# Side-chain replacements in a minibinder against an archaeal 8-oxo-dGTP diphosphatase

The target is an 8-oxo-dGTP diphosphatase from Archaea.

Target sequence: MNFGSFIKSYPEKYLGKLFSKIFWPPPTVAVLAHGENDDVLALELDGSYRLPGGFMDEDEDLKEAARREVKEETGFEVEITQLLDVEQNGSGGPEIFFEAEVVRGDKDGSWEGKPEFIDKEEIKEKVWELKHSHIHEYLFPDD

Starting binder sequence: SLLEKVKEAMLIARLINSKNAFMMVPEEEYEELKEVLKENLRENFPKLSDESIEELVNLVKEIARYRKRNGLSPQLSKEEMRRIKELVRRVNS

All structures and binding outcomes described here come from computation, not from experiment.

## Helices 1 and 2 of the binder

The binder mutant V6E+I12T is predicted to bind better than the starting design. In helix 1, V6 packs against the target's L83; glutamate keeps that contact and also forms a salt bridge with the target's K63. T12 rests on the target's V86, as isoleucine does. The new charge pair is a plausible source of the gain, although this mutant cannot separate the two replacements. Both are carried forward in the best design so far.

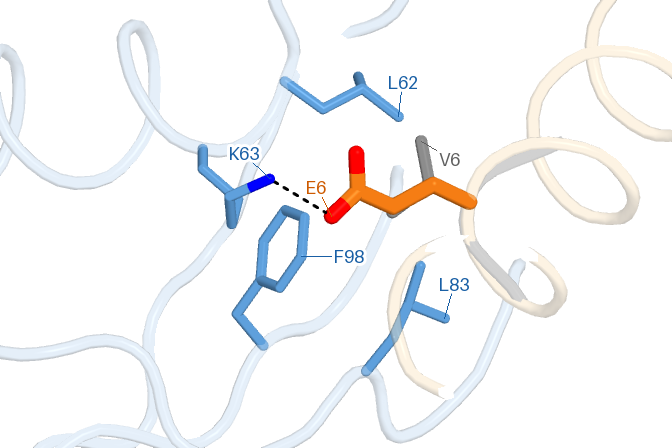
V6E beside target residues L62, K63, L83 and F98, with the old side chain gray, the new one orange and the target's residues blue. Only one of the repeated predictions is pictured each time, with dashes for its possible hydrogen bonds; the text counts only contacts that most of the models share.

L33A leaves predicted binding essentially unchanged. L33, in helix 2, has no consistent contact with the target, whereas the alanine lies against the target's F19. This small nonpolar contact brings no evident advantage, and leucine is retained.

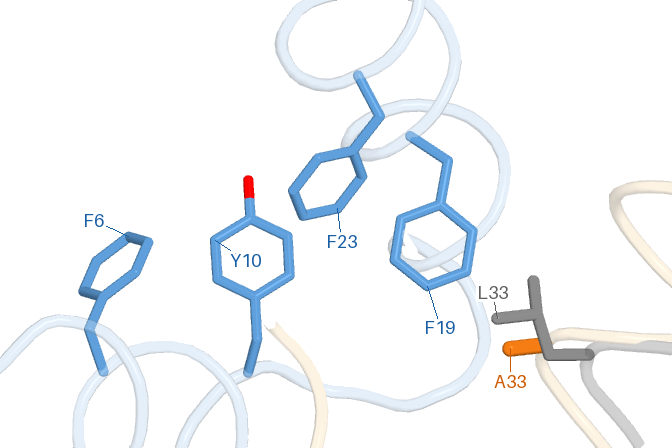
L33A with target residues F6, Y10, F19 and F23.

E6L is expected to hurt. Leucine packs against the target's L83 and F98 but gives up the salt bridge to K63. Binder residues L2, A9 and A21 also lose contact with the target's L83, I96 and F23, respectively. Nonpolar packing at position 6 apparently does not make up for the charge pair, so E6 stays.

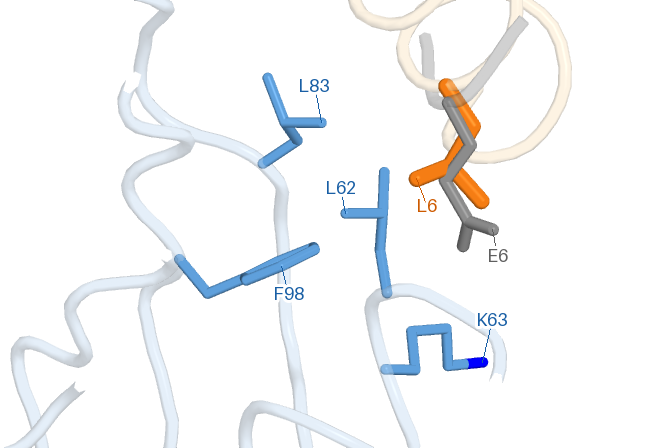
E6L with target residues L62, K63, L83 and F98.

V36F is predicted to be harmless, though no improvement. In helix 2, valine touches the target's F19, and the larger phenylalanine reaches both F19 and F3. Meanwhile, the binder's R14 loses its packing on the target's W24. The gain and loss may offset each other, and the replacement is not kept.

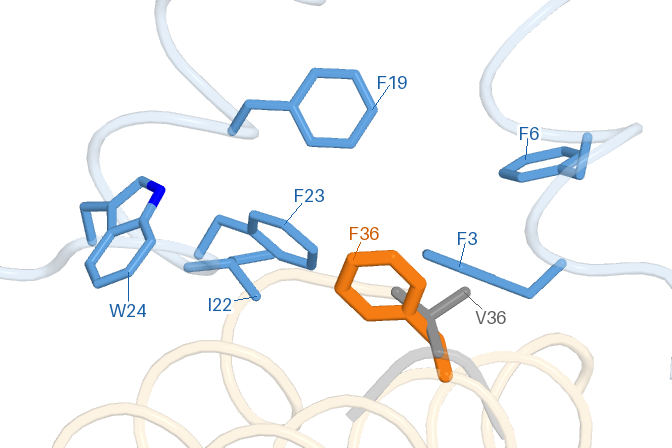
V36F with target residues F3, F6, F19, I22, F23 and W24.

With A9M, predicted binding is greatly reduced. A9, in helix 1, sits against the target's L83 and I96. Methionine instead lies along L83, L84 and D85, and the binder shifts. Its L2 leaves the target's Q82 and L83 and its E6 loses the salt bridge, while its A21 and M24 gain contact with the target's F19. The site probably has too little room for a long side chain, and alanine is retained.

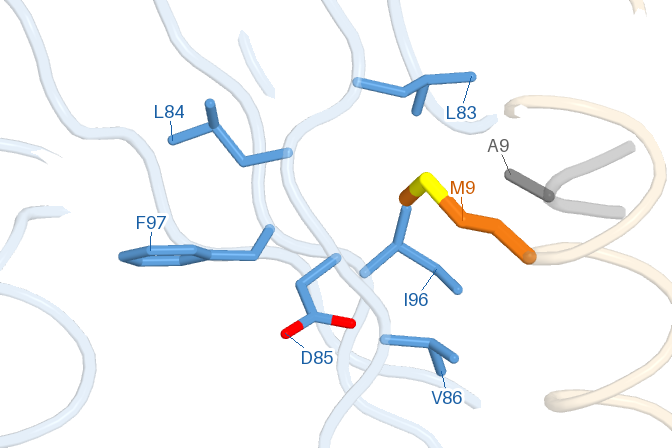
A9M with target residues L83, L84, D85, V86, I96 and F97.

## Around the target's V86–N89 strand

Q75S+L76T, in the loop before binder helix 4, is predicted to bind worse. Q75 packs on the target's Q88 and hydrogen-bonds to the backbone of N89, whereas the shorter serine only grazes Q88. T76 preserves the backbone hydrogen bond to Q88 but trades leucine's packing for a further hydrogen bond. The binder's E6 also leaves the target's L83 and comes near the like-charged D61. Reduced reach and packing in the loop may contribute, but neither replacement is tested alone, and neither is kept.

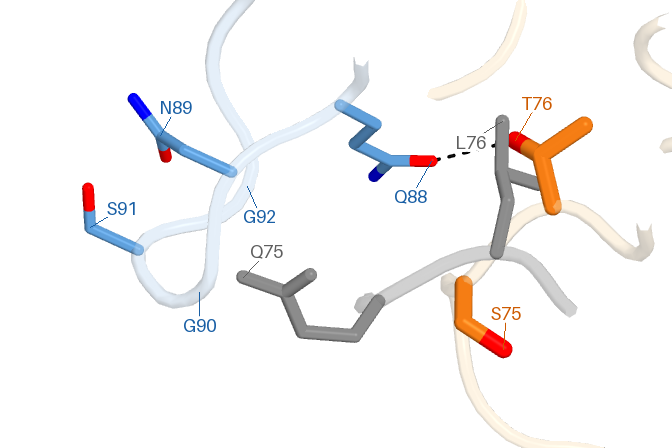
Q75S+L76T with target residues Q88, N89, G90, S91 and G92.

K5Y+M81H is expected to hurt considerably. In helix 1, K5 only brushes the target's L83, while tyrosine packs on L83 and L84 and hydrogen-bonds to the L84 backbone. In helix 4, M81 lies on the target's E87 and Q88; histidine keeps E87, loses Q88 and hydrogen-bonds to the V86 backbone. The binder moves, and its L2 and E6 both come off the target's L83. The new hydrogen bonds seem to come at the expense of the original fit, though either replacement could be responsible. The pair is discarded.

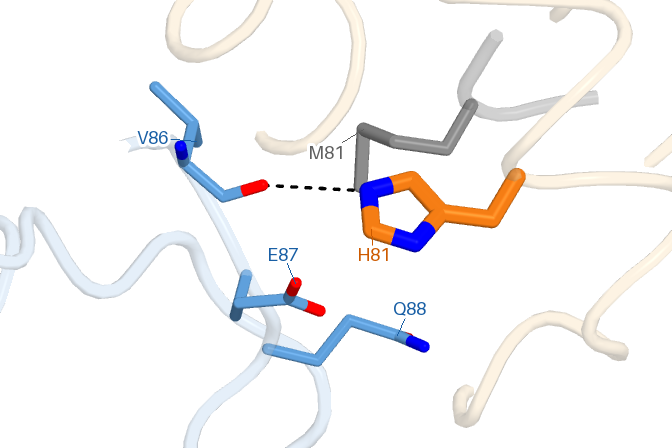
M81H with target residues V86, E87 and Q88.

## Along helix 1

N17R is predicted to be very harmful. The binder's N17 hydrogen-bonds to the backbone of the target's P25 and packs on P25 and P94. Arginine retains the hydrogen bond and the P94 contact, but the binder is displaced: its A9, R14 and A21 lose the target's I96, W24 and F23, respectively. A long, charged side chain may be hard to accommodate between these prolines, and asparagine stays.

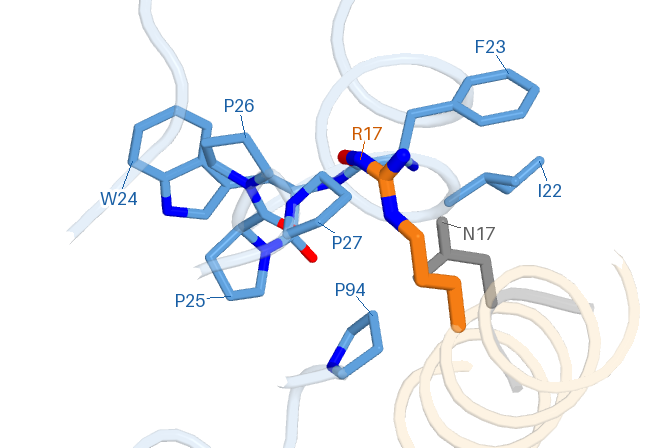
N17R with target residues I22, F23, W24, P25, P26, P27 and P94.

The N20H mutant is predicted to bind much worse. The binder's N20 hydrogen-bonds to the backbone of the target's G92, whereas histidine merely packs against that residue. The binder shifts and its K19 picks up a bond to the G92 backbone, but its A9 and R14 lose their packing on the target's I96 and W24. The compact amide seems better shaped than a ring for this exposed stretch of backbone, and it is retained.

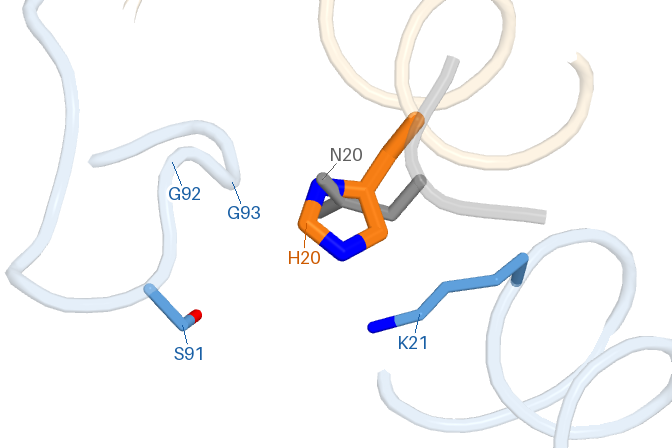
N20H with target residues K21, S91, G92 and G93.

Predicted binding is also sharply reduced by N20L+L76Y. L20 packs on the target's P25 and G92, but its side chain cannot form a hydrogen bond. Y76 keeps both the backbone bond and the packing that leucine has with the target's Q88. The binder again moves, loosening its A9, R14 and A21 from their partners. Loss of the G92 hydrogen bond would explain both this result and N20H, although a cost from tyrosine cannot be excluded. Neither replacement is carried forward.

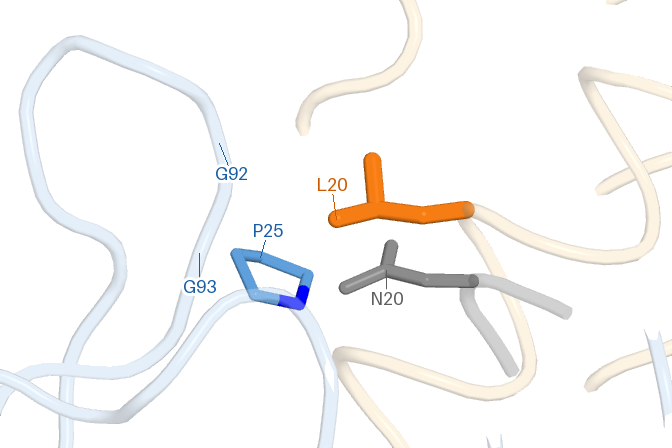
N20L with target residues P25, G92 and G93.

E6K is expected to hurt a great deal. A positive charge now faces the target's K63 in place of the salt bridge, and the packing on L83 disappears. The binder shifts, with its L2 leaving the target's Q82 and L83 and its A9 leaving I96. Across valine, glutamate, leucine and lysine, the results suggest that charge matters here: the acidic residue fares best and the basic one poorly. E6 remains.

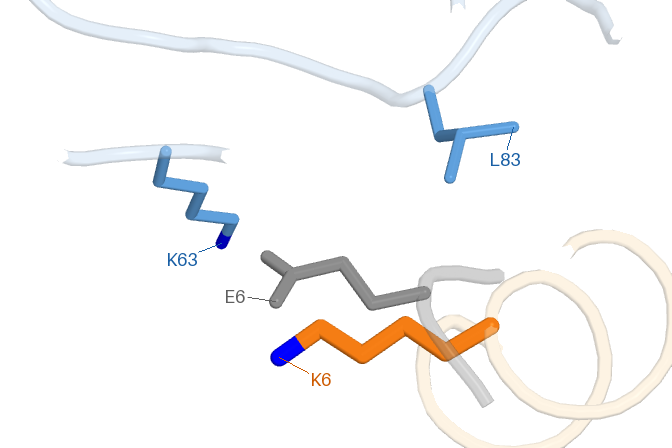
E6K with target residues K63 and L83.

For M24R, predicted binding is about unchanged. The binder's M24 makes only glancing contact with the target's I22, and arginine similarly skims I22 and F23. This peripheral position probably has room for a charge because it is so little engaged. Methionine is kept.

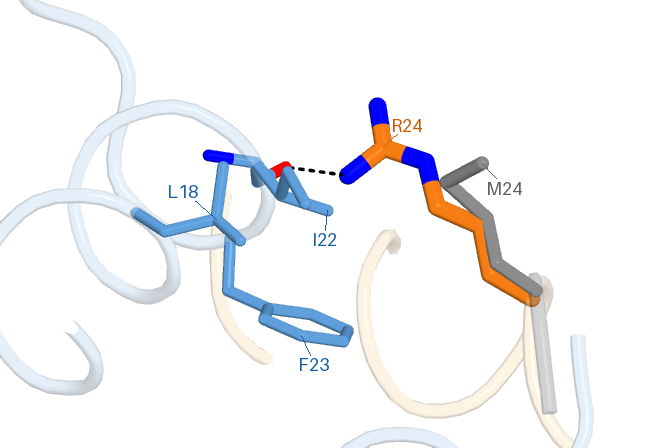
M24R with target residues L18, I22 and F23.

## The binder's loops and flanking helices

The Q75V+K78Y mutant is predicted to bind far worse. Valine loses glutamine's packing on the target's Q88 and its bond to the N89 backbone, and only grazes Q88 and G90–G92. In helix 4, K78 scarcely meets the target's E137, while tyrosine packs on H134. The binder's L2, A9 and R14 lose contacts too. As with Q75S+L76T, the result is consistent with a need for a long polar side chain at position 75, but the second replacement leaves this uncertain. Both are dropped.

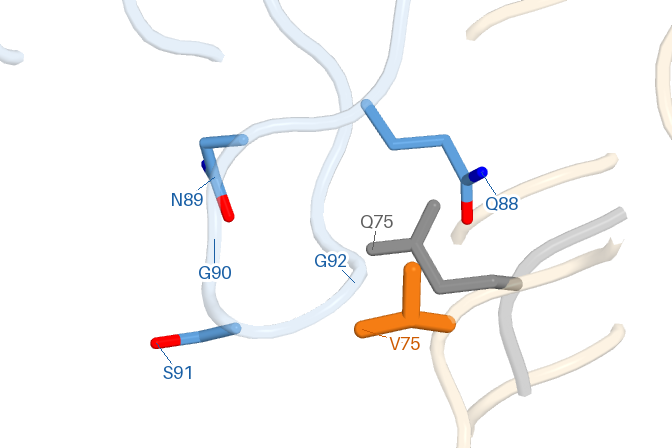
Q75V with target residues Q88, N89, G90, S91 and G92.

A21P+P26K is predicted to be highly harmful. Before the change, the binder's A21 packs on the target's F23, and its loop residue P26 has no lasting target contact. The mutant cannot be placed reliably on the target, so its contacts offer no explanation. Proline lacks a backbone NH and may distort helix 1, while removing P26 may loosen the following loop. Neither replacement is kept.

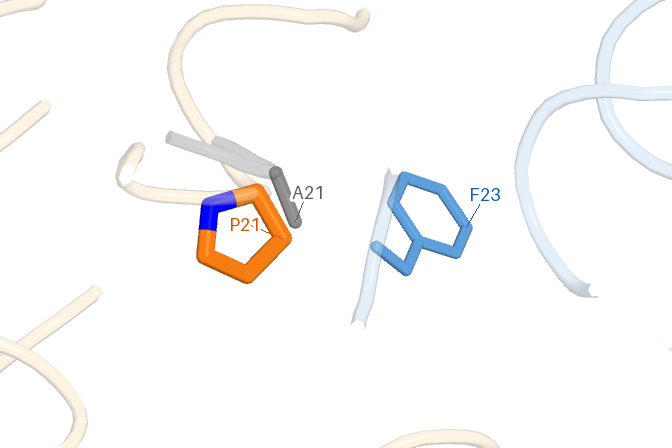
A21P, laid onto the earlier design's pose, with target residue F23.

A9R+L33Y reduces predicted binding. Arginine loses alanine's contact with the target's I96, lying instead along L83–D85 and hydrogen-bonding to the L83 and L84 backbone. Y33 reaches the target's G16, where leucine has no regular partner. As with A9M, the binder shifts and its L2 leaves the target's Q82 and L83. This again suggests crowding at position 9, although the tyrosine's share is unknown. The pair is not adopted.

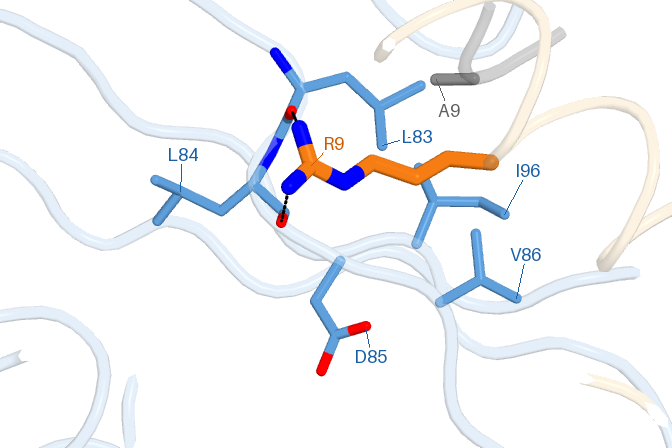
A9R with target residues L83, L84, D85, V86 and I96.

N40A is expected to help. In helix 2, both asparagine and alanine pack against the target's W24, but the surrounding contacts change. The binder's R14 gains hydrogen bonds to the target's W24 and the P25 backbone, and its S18 gains one to W24. In exchange, the binder's N17 loses its bond to P25 and its L37 leaves W24. The smaller, helix-favoring alanine may let the tryptophan settle between the two helices. This replacement is carried forward.

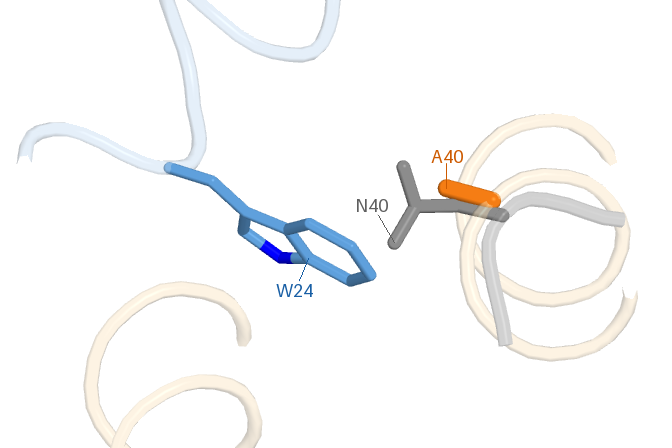
N40A with target residue W24.

## The complete interface

The best design overall carries V6E+I12T+N40A. It is predicted to bind far better than the starting design, and its interface is modelled with confidence.

Final binder sequence: SLLEKEKEAMLTARLINSKNAFMMVPEEEYEELKEVLKEALRENFPKLSDESIEELVNLVKEIARYRKRNGLSPQLSKEEMRRIKELVRRVNS

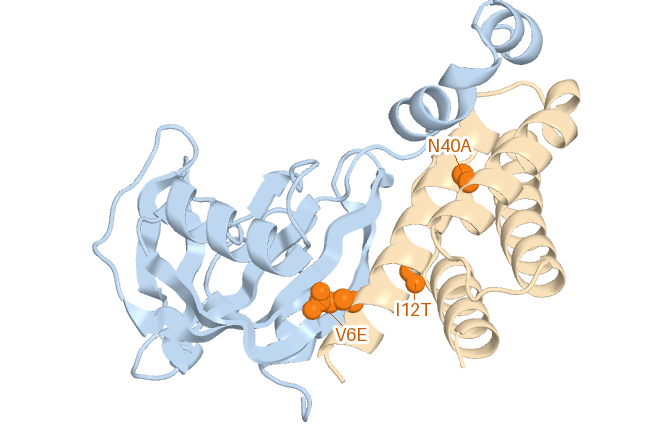
The final complex, with the target pale blue, the binder pale orange and the side chains that differ from the start shown as orange spheres.

The predictions favor a binder whose helix 1 lies close against the target's L83, V86, P94 and I96. This calls for an acidic residue at binder position 6 to pair with the target's K63, and a small one at position 9. Asparagine is preferred at binder position 17, beside the target's P94, and at position 20, where it hydrogen-bonds to the G92 backbone.

Around the target's W24, the models favor alanine at binder position 40, with the binder's R14 and S18 supplying hydrogen bonds. Along the target's V86–N89 strand, they support keeping the binder's Q75, L76 and M81, though this rests on paired replacements. The binder's K85, never varied, forms salt bridges with the target's D85 and E87. Binder positions 24, 33 and 36 each tolerate a replacement without predicted gain.

The predictions argue against a positive or purely nonpolar side chain opposite the target's K63, larger side chains at binder positions 9, 17 and 20, and probably proline within helix 1. New local contacts bring no predicted benefit when they come with displacement of that helix.